Mutating a nanobody against a PTS sugar transporter subunit IIA

The target is subunit IIA of a PTS sugar transporter from Alcaligenaceae, possibly a single domain of the full protein. The site is one face of a helix, together with a neighbouring strand and the loop that leads into it.

Target sequence: MVRVVLVMHQPLGSAFAHCAGHVLGCEPDIVLMDITPADSPEDKVIQLQAILAEAPATLVLTDIFGATPFNIARKAVEATQAQGARAELVTGTNLCMIIKALTGPRDNLQELVELVRASGAKGIVSACCTT

The binder is a 118-residue nanobody with this starting sequence: QVQLVETGGGLVQPGGSLKLSCAASGSSINDYLMGWYRQAPGKQRELVATMYGDAGLISEDSVKGRFTISRDNAKNTVYLQMNSLKPEDTAVYYCNALLIYGRYADYWGQGTQVTVSS

Modelled complex:
């Protein structure tokens, strides 16, 4: 089963998990790493590597591309792939993406990645708020 | 909520060995990302080793090959085996448990002193 991990600026990961629980009506199967300015990025990479190594496949979701949580996640994913475990990283996460990650096919990492990206994009709509 | 107690510190000569223990109560260590940190006088606390499930990693280059992290689930305990100790390993060693499911929070032990001197 693909493990779902949120690596985001505190408190985004925790807040997303809380909201996902509300929408789904159950405790979400989500692993969290909320990143703060006080954290050592190097320490967080090692800690995330340990999390990723425990599962055969992991989908990592981050908030802003290029920010510190992304760089921590990228380094840990690269190290994990070098050791034979499968991991993928997707950025720009919204709640639609998280709900799809939890409700989609958790037995195929590449398929789940494609569905999560599609769900995220589909959830972004420019809508009129009149009537 | 988890409570952590470190033991096994002490005074040892250079080249000696110590095995630190972190006994957990209140929760299973399997629910946490476990870690050993150390803090020498006047220095920042630094991650030495971390373990999640069966995956243990050594963080500090200076201790790779000398230190090993392990666990005993039956005793709900995490260990740090320290071999070939050097004076620069002198520090207070802390056990940490990081909750990563449902919410994100960490818990610390009180620490155990390790002193390496001739």
């Amino acid at each position: 089963m693909v493990r779902v991990v949120l690596v985001m600026h505190q408190p985004l990961g925790s807040a997303f998990a809380h909201c996902a629980g509300h929408v789904l009506g159950c405790e979400p199967d989500i692993v969290l790493m909320d990143i703060t300015p006080a954290d050592s990025p190097e320490d967080k990479v090692i800690q995330l590597q340990a999390i990723l190594a425990e599962a055969p496949a992991t989908l990592v979701l981050t908030d802003i591309f290029g920010a510190t949580p992304f760089n921590i996640a990228r380094k840990a994913v690269e190290a994990t792939q070098a050791q034979g475990a499968r991991a993928e990283l997707v950025t720009g996460t919204n709640l639609c993406m998280i709900i799809k990650a939890l409700t989609g096919p958790r037995d195929n990492l590449q398929e789940l990645v494609e569905l999560v990206r599609a769900s995220g994009a589909k959830g972004i709509v420019s809508a009129c708020c009149t009537t | 909520q988890v409570q952590l107690v470190e033991t096994g510190g002490g005074l040892v000569q250079p080249g000696g060995s110590l095995k630190l223990s972190c006994a957990a109560s209140g929760s299973s260590i399997n629910d946490y990302l476990m870690g050993w940190y150390r803090q020498a006088p006047g220095k920042q606390r630094e991650l030495v080793a971390t373990m999640y499930g069966d995956a243990g990693l050594i963080s500090e280059d200076s201790v790779k090959g000398r230190f090993t992290i392990s666990r005993d689930n039956a005793k709900n305990t995490v260990y740090l085996q320290m071999n070939s100790l050097k004076p620069e390993d002198t520090a207070v060693y802390y056990c940490n448990a990081l909750l990563i499911y449902g919410r994100y929070a960490d818990y610390w032990g009180q620490g155990t002193q390790v002193t390496v001197s001739s």

Numbering is sequential along each chain and does not follow an antibody scheme. All structures and outcomes here are computed predictions, and none has been checked by experiment.

The first mutant is L33N. In the starting design, this CDR1 leucine rests against Gln47 and Ile51 of the target helix. The mutation is expected to hurt badly, and the nanobody can no longer be placed reliably on the target. Asparagine is similar in size but polar, so it probably makes a poor cover for the target's Ile51.

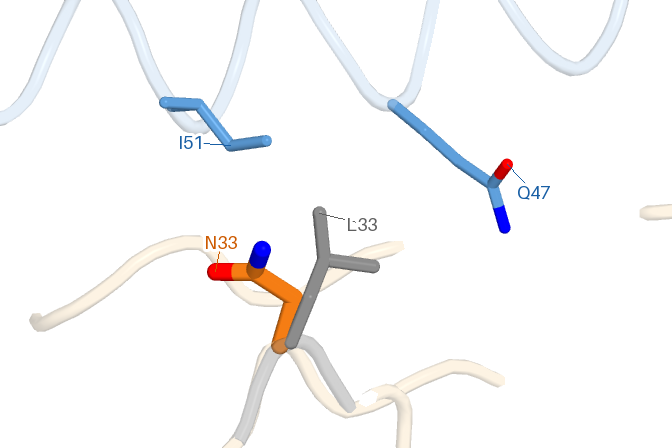
L33N laid onto the earlier design's pose beside target Gln47 and Ile51, with the old side chain gray, the new one orange and target residues blue. The close-ups each come from a single predicted structure, whose polar contacts are dashed; the text counts only contacts that most of the models share.

G56P/I100H changes two loops. Gly56 in CDR2 has no stable target contact, while Ile100 in CDR3 lies against target Val31 and Ile51 and pairs its backbone with that of target Leu32. This mutant is expected to be a much weaker binder, with no well-defined complex. Proline may constrain CDR2, or histidine may fit poorly beside the strand, but the pair does not separate these effects.

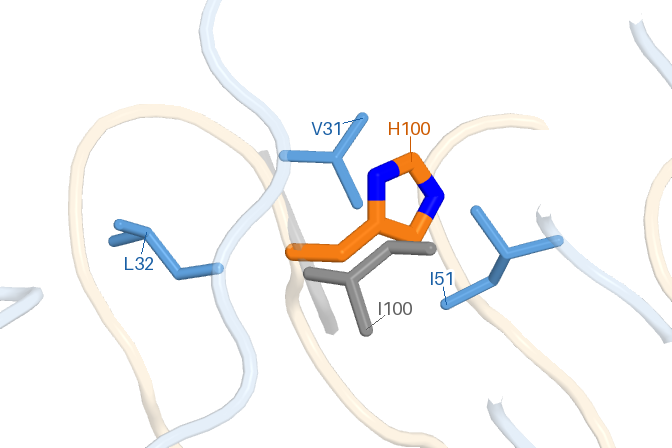
I100H with target Val31, Leu32 and Ile51.

N30D puts a negative charge on a CDR1 residue that makes no lasting contact with the target. It is expected to hurt. The aspartate makes no contact either, so the interface offers no direct explanation.

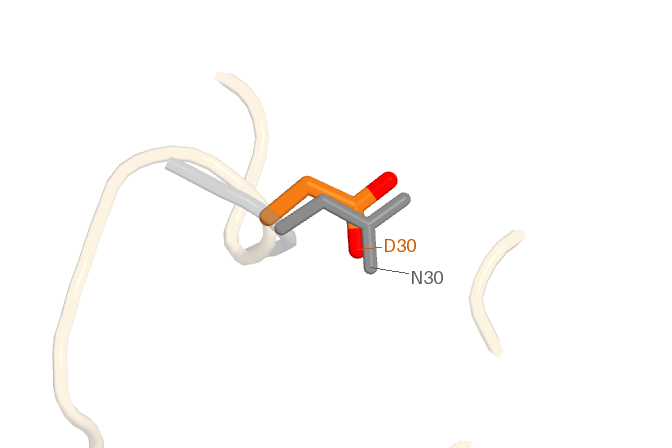
N30D, with no target residue close enough to draw.

Y101E replaces a CDR3 tyrosine that leans on target Ile30 and Val31. A much weaker binder is expected, and its position on the target becomes uncertain. The target loop nearby carries Glu27 and Asp29, which would plausibly repel another carboxylate.

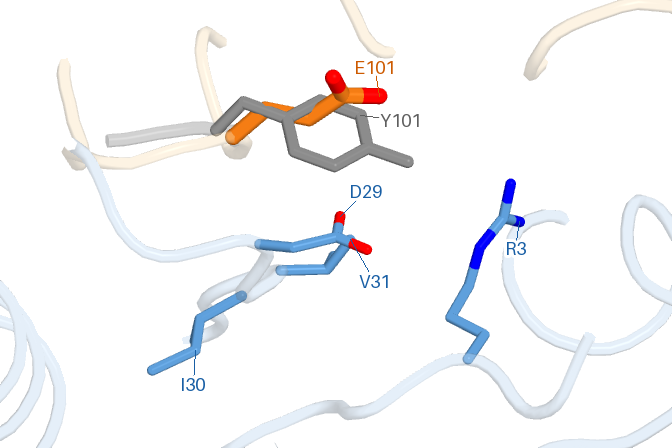
Y101E with target Arg3, Asp29, Ile30 and Val31.

T50S removes a methyl group from Thr50 in CDR2, which sits against target Ile46 and Gln47. The mutation is expected to hurt severely, and no convincing binding mode remains. Serine keeps the hydroxyl, so the methyl probably matters, either by filling space against the helix or by holding the side chain in place.

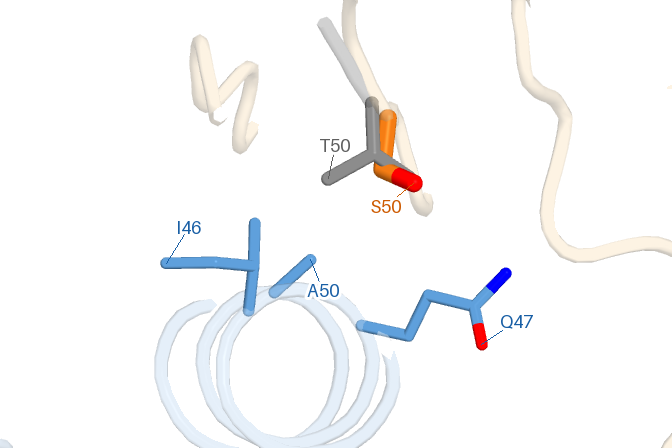
T50S with target Ile46, Gln47 and Ala50.

N30D/I100H combines the mutation at the binder's noncontacting Asn30 with the one at Ile100, which touches target Val31, Leu32 and Ile51. This is expected to be a far weaker binder, again without a reliable placement. Since N30D alone does less damage, the histidine likely adds a penalty of its own.

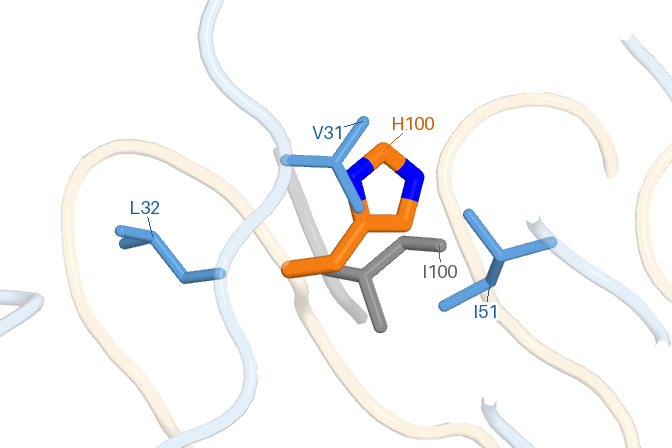
I100H from the N30D/I100H mutant, with target Val31, Leu32 and Ile51.

I100T exchanges that same isoleucine, lying on target Val31 and Ile51, for a smaller, more polar residue that is also beta-branched. It is expected to help, and this mutant becomes the working design. Thr100 gives up the side-chain packing but keeps the backbone hydrogen bond to target Leu32, while the binder's Ala55 gains contact with target Ala53 and Glu54. Perhaps the smaller residue preserves the strand pairing and lets the nanobody settle closer to the helix.

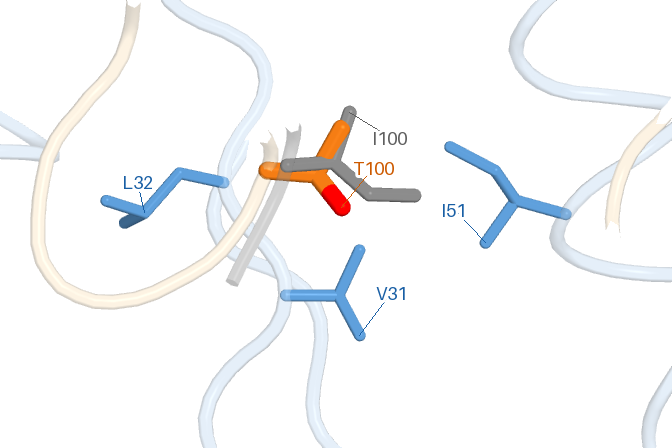
I100T with target Val31, Leu32 and Ile51.

G102I adds a side chain to a CDR3 glycine whose backbone hydrogen-bonds to target Glu27. Predicted binding is about the same, so the mutation is not kept. The isoleucine rests against Glu27 in place of the hydrogen bond, apparently an even trade.

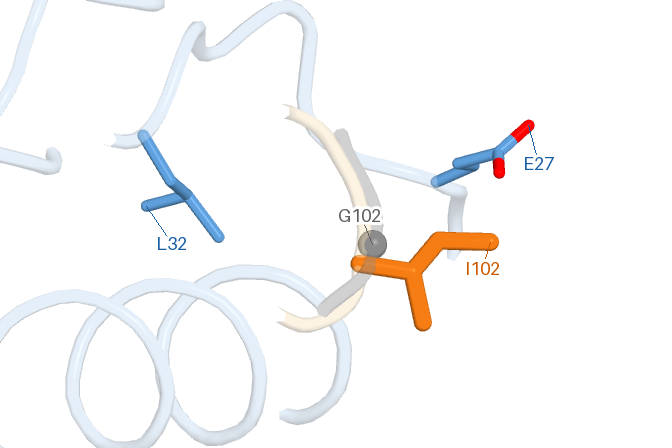
G102I with target Glu27 and Leu32.

T100W puts an indole on the binder residue that pairs with the backbone of target Leu32. The mutant is expected to be a much weaker binder than the working design, and it has no dependable bound orientation. There is probably too little room for the ring when the two backbones are close enough to bond.

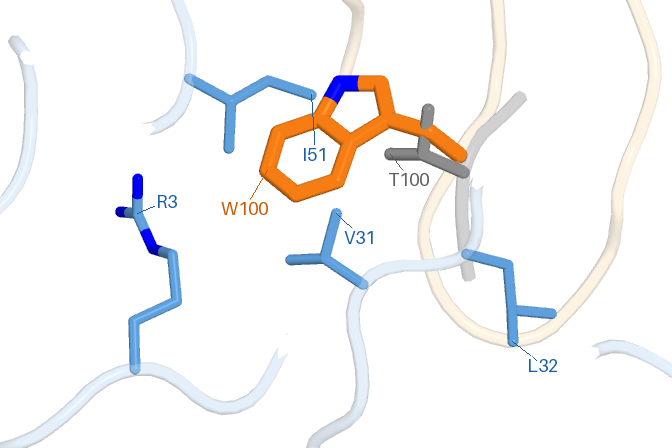
T100W with target Arg3, Val31, Leu32 and Ile51.

L33E returns to the CDR1 leucine that covers target Gln47 and Ile51. It is expected to hurt greatly, leaving the complex poorly defined. Both an amide and a carboxylate fare badly here, which suggests that this patch of helix needs a nonpolar partner.

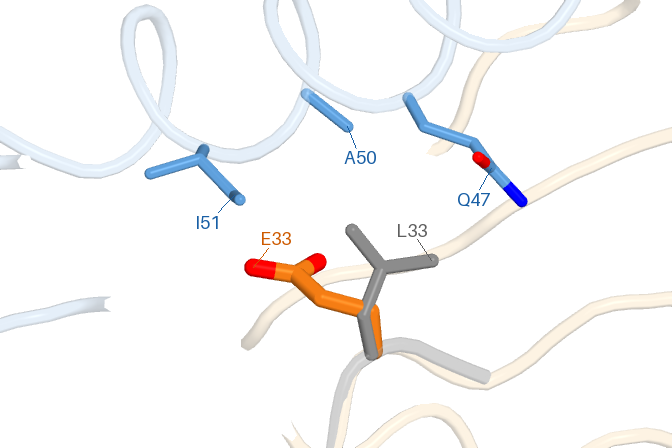
L33E laid onto the earlier design's pose, with target Gln47, Ala50 and Ile51.

With T100Y, tyrosine replaces the threonine whose backbone bonds to target Leu32. A far weaker binder is expected, and no trustworthy arrangement emerges. As with tryptophan, crowding beside the strand is the likely cause.

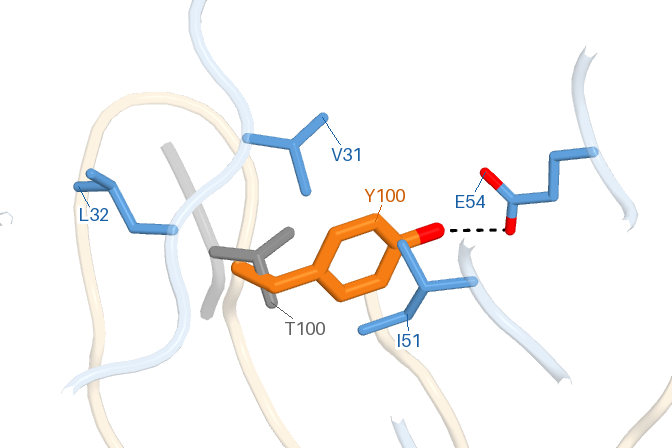
T100Y with target Val31, Leu32, Ile51 and Glu54.

T50S/G102H alters the binder's Thr50, which contacts target Ile46 and Gln47, and its Gly102, which bonds to target Glu27. Together the mutations are expected to hurt badly. His102 lies against Glu27 and hydrogen-bonds to it, but Ser50 only grazes Gln47. The binder's Ala55 also loses target Ala50, and its Leu57 loses target Ile46. This loosening along the helix, with the earlier result for T50S alone, points to the serine, although the histidine may contribute.

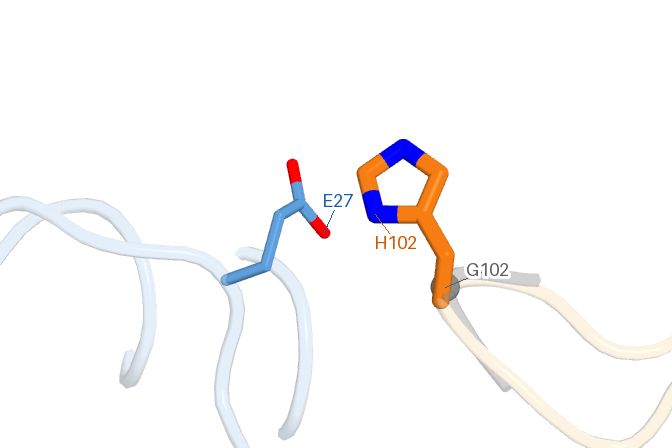
G102H with target Glu27.

A55H/T100M enlarges two binder residues: Ala55, which nestles among target Ala50, Ala53 and Glu54, and Thr100, the backbone partner of target Leu32. The result is expected to be a much weaker binder. Met100 keeps the backbone bond and reaches target Val31 and Ile51, while His55 retains only Ala53. Extra bulk at either position could disturb the fit, and neither can be singled out.

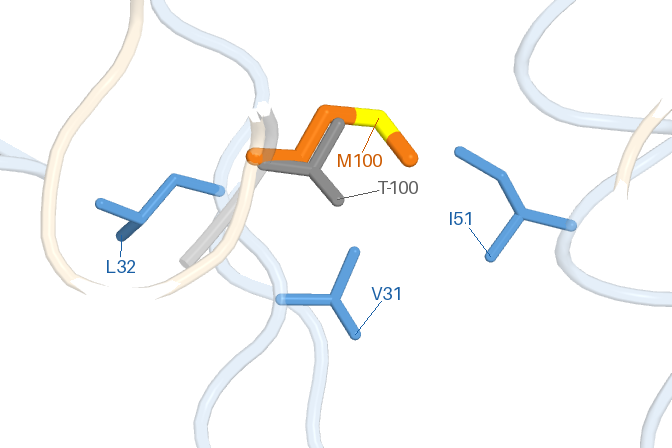
T100M with target Val31, Leu32 and Ile51.

Y101R replaces a tyrosine that, in the working design, only brushes target Glu27 and Ile30. This mutant is expected to be a stronger binder and is carried forward. Arg101 forms a salt bridge with target Asp29. Charge complementarity with the acidic loop would explain both this gain and the loss with glutamate.

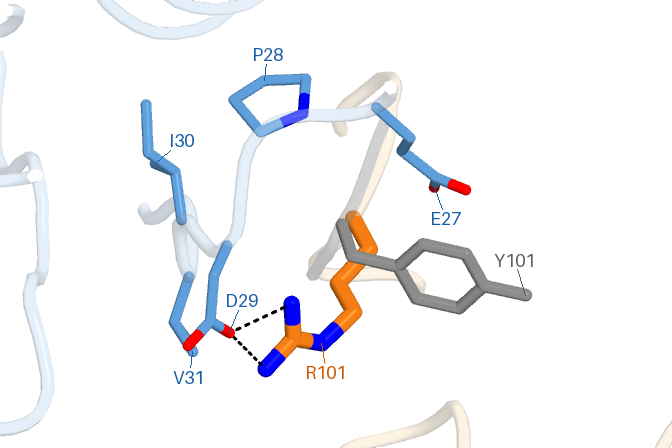
Y101R with target Glu27, Pro28, Asp29, Ile30 and Val31.

G56A/D106E changes a CDR2 glycine and a CDR3 aspartate, neither in steady contact with the target. The pair is expected to help, and both mutations join the working design. The new residues make no steady contact either, but the binder's Tyr104 gains a backbone hydrogen bond to target Ser14. An indirect effect on loop shape is plausible, though it cannot be assigned to either mutation.

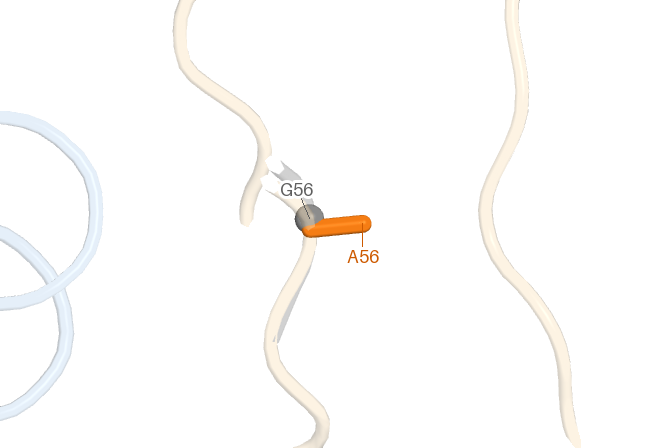
G56A, with no target residue close enough to draw.

L98D introduces a carboxylate where a CDR3 leucine lightly touches target Lys44 and Gln47. It is expected to hurt, and the leucine stays. Asp98 does form a salt bridge with Lys44, but the binder's Glu106 now lies near target Asp39, and its Leu47 loses contact with target Gln47. Repulsion, lost packing and the cost of stripping water from aspartate may together outweigh the new bridge.

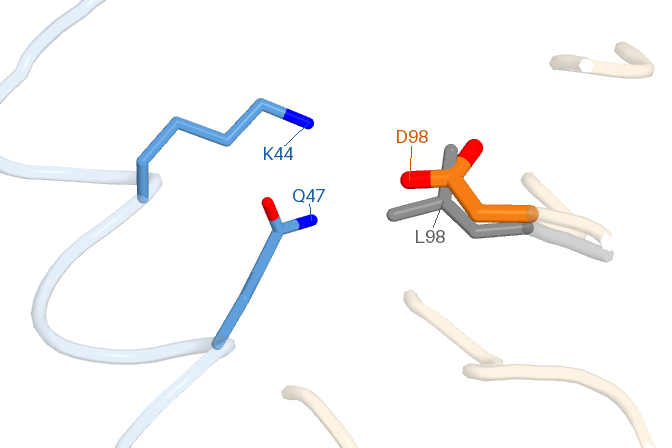
L98D with target Lys44 and Gln47.

D54Y replaces the binder's Asp54, in CDR2, which makes only glancing contact with the target's Glu54. It is expected to make little difference and is not kept. The tyrosine's contact is just as marginal, suggesting that this position lies at the rim of the interface.

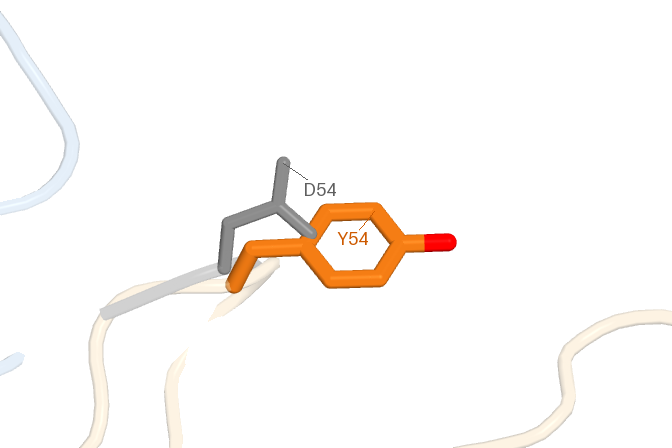
D54Y, with no target residue close enough to draw.

The best design overall carries G56A/I100T/Y101R/D106E. It is expected to be a much stronger binder than the starting nanobody, and its interface is predicted with confidence.

Final sequence: QVQLVETGGGLVQPGGSLKLSCAASGSSINDYLMGWYRQAPGKQRELVATMYGDAALISEDSVKGRFTISRDNAKNTVYLQMNSLKPEDTAVYYCNALLTRGRYAEYWGQGTQVTVSS

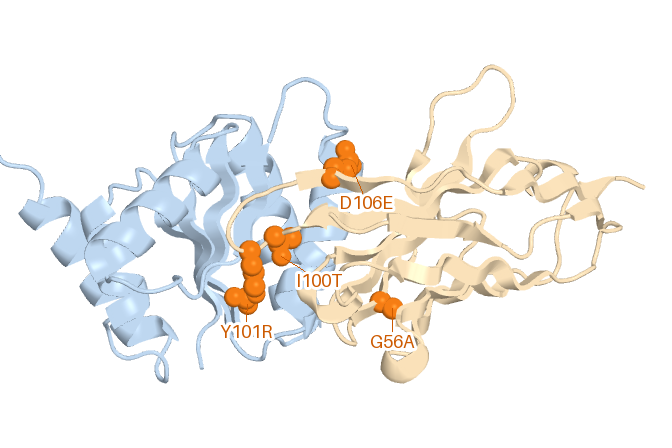
The whole final complex, with the target pale blue, the binder pale orange and the side chains that differ from the start as orange spheres.

Against the target helix, the predictions favor a close-fitting, largely nonpolar surface. The binder's Leu33 and Thr50 appear central, the first for its hydrophobic side chain and the second for its methyl group. Its Leu47, Tyr52, Ala55 and Leu57 extend that surface, and its Tyr37 hydrogen-bonds to target Gln47, although none of these is mutated on its own.

Along the target strand and loop, the predictions favor a small, branched threonine at binder position 100, with its backbone paired to target Leu32, and a positive arginine at 101 facing target Asp29, even though target Arg3 is close by. The binder's Tyr104, never varied, lies across target Leu32, Met33 and Asp34 and hydrogen-bonds to target Lys44 and Ser14. The binder's Ala56 and Glu106 are favored as a pair. The changes to avoid in the binder, by these predictions, are polar residues at 33, serine at 50, aromatic rings at 100 and acidic residues at 30, 98 or 101.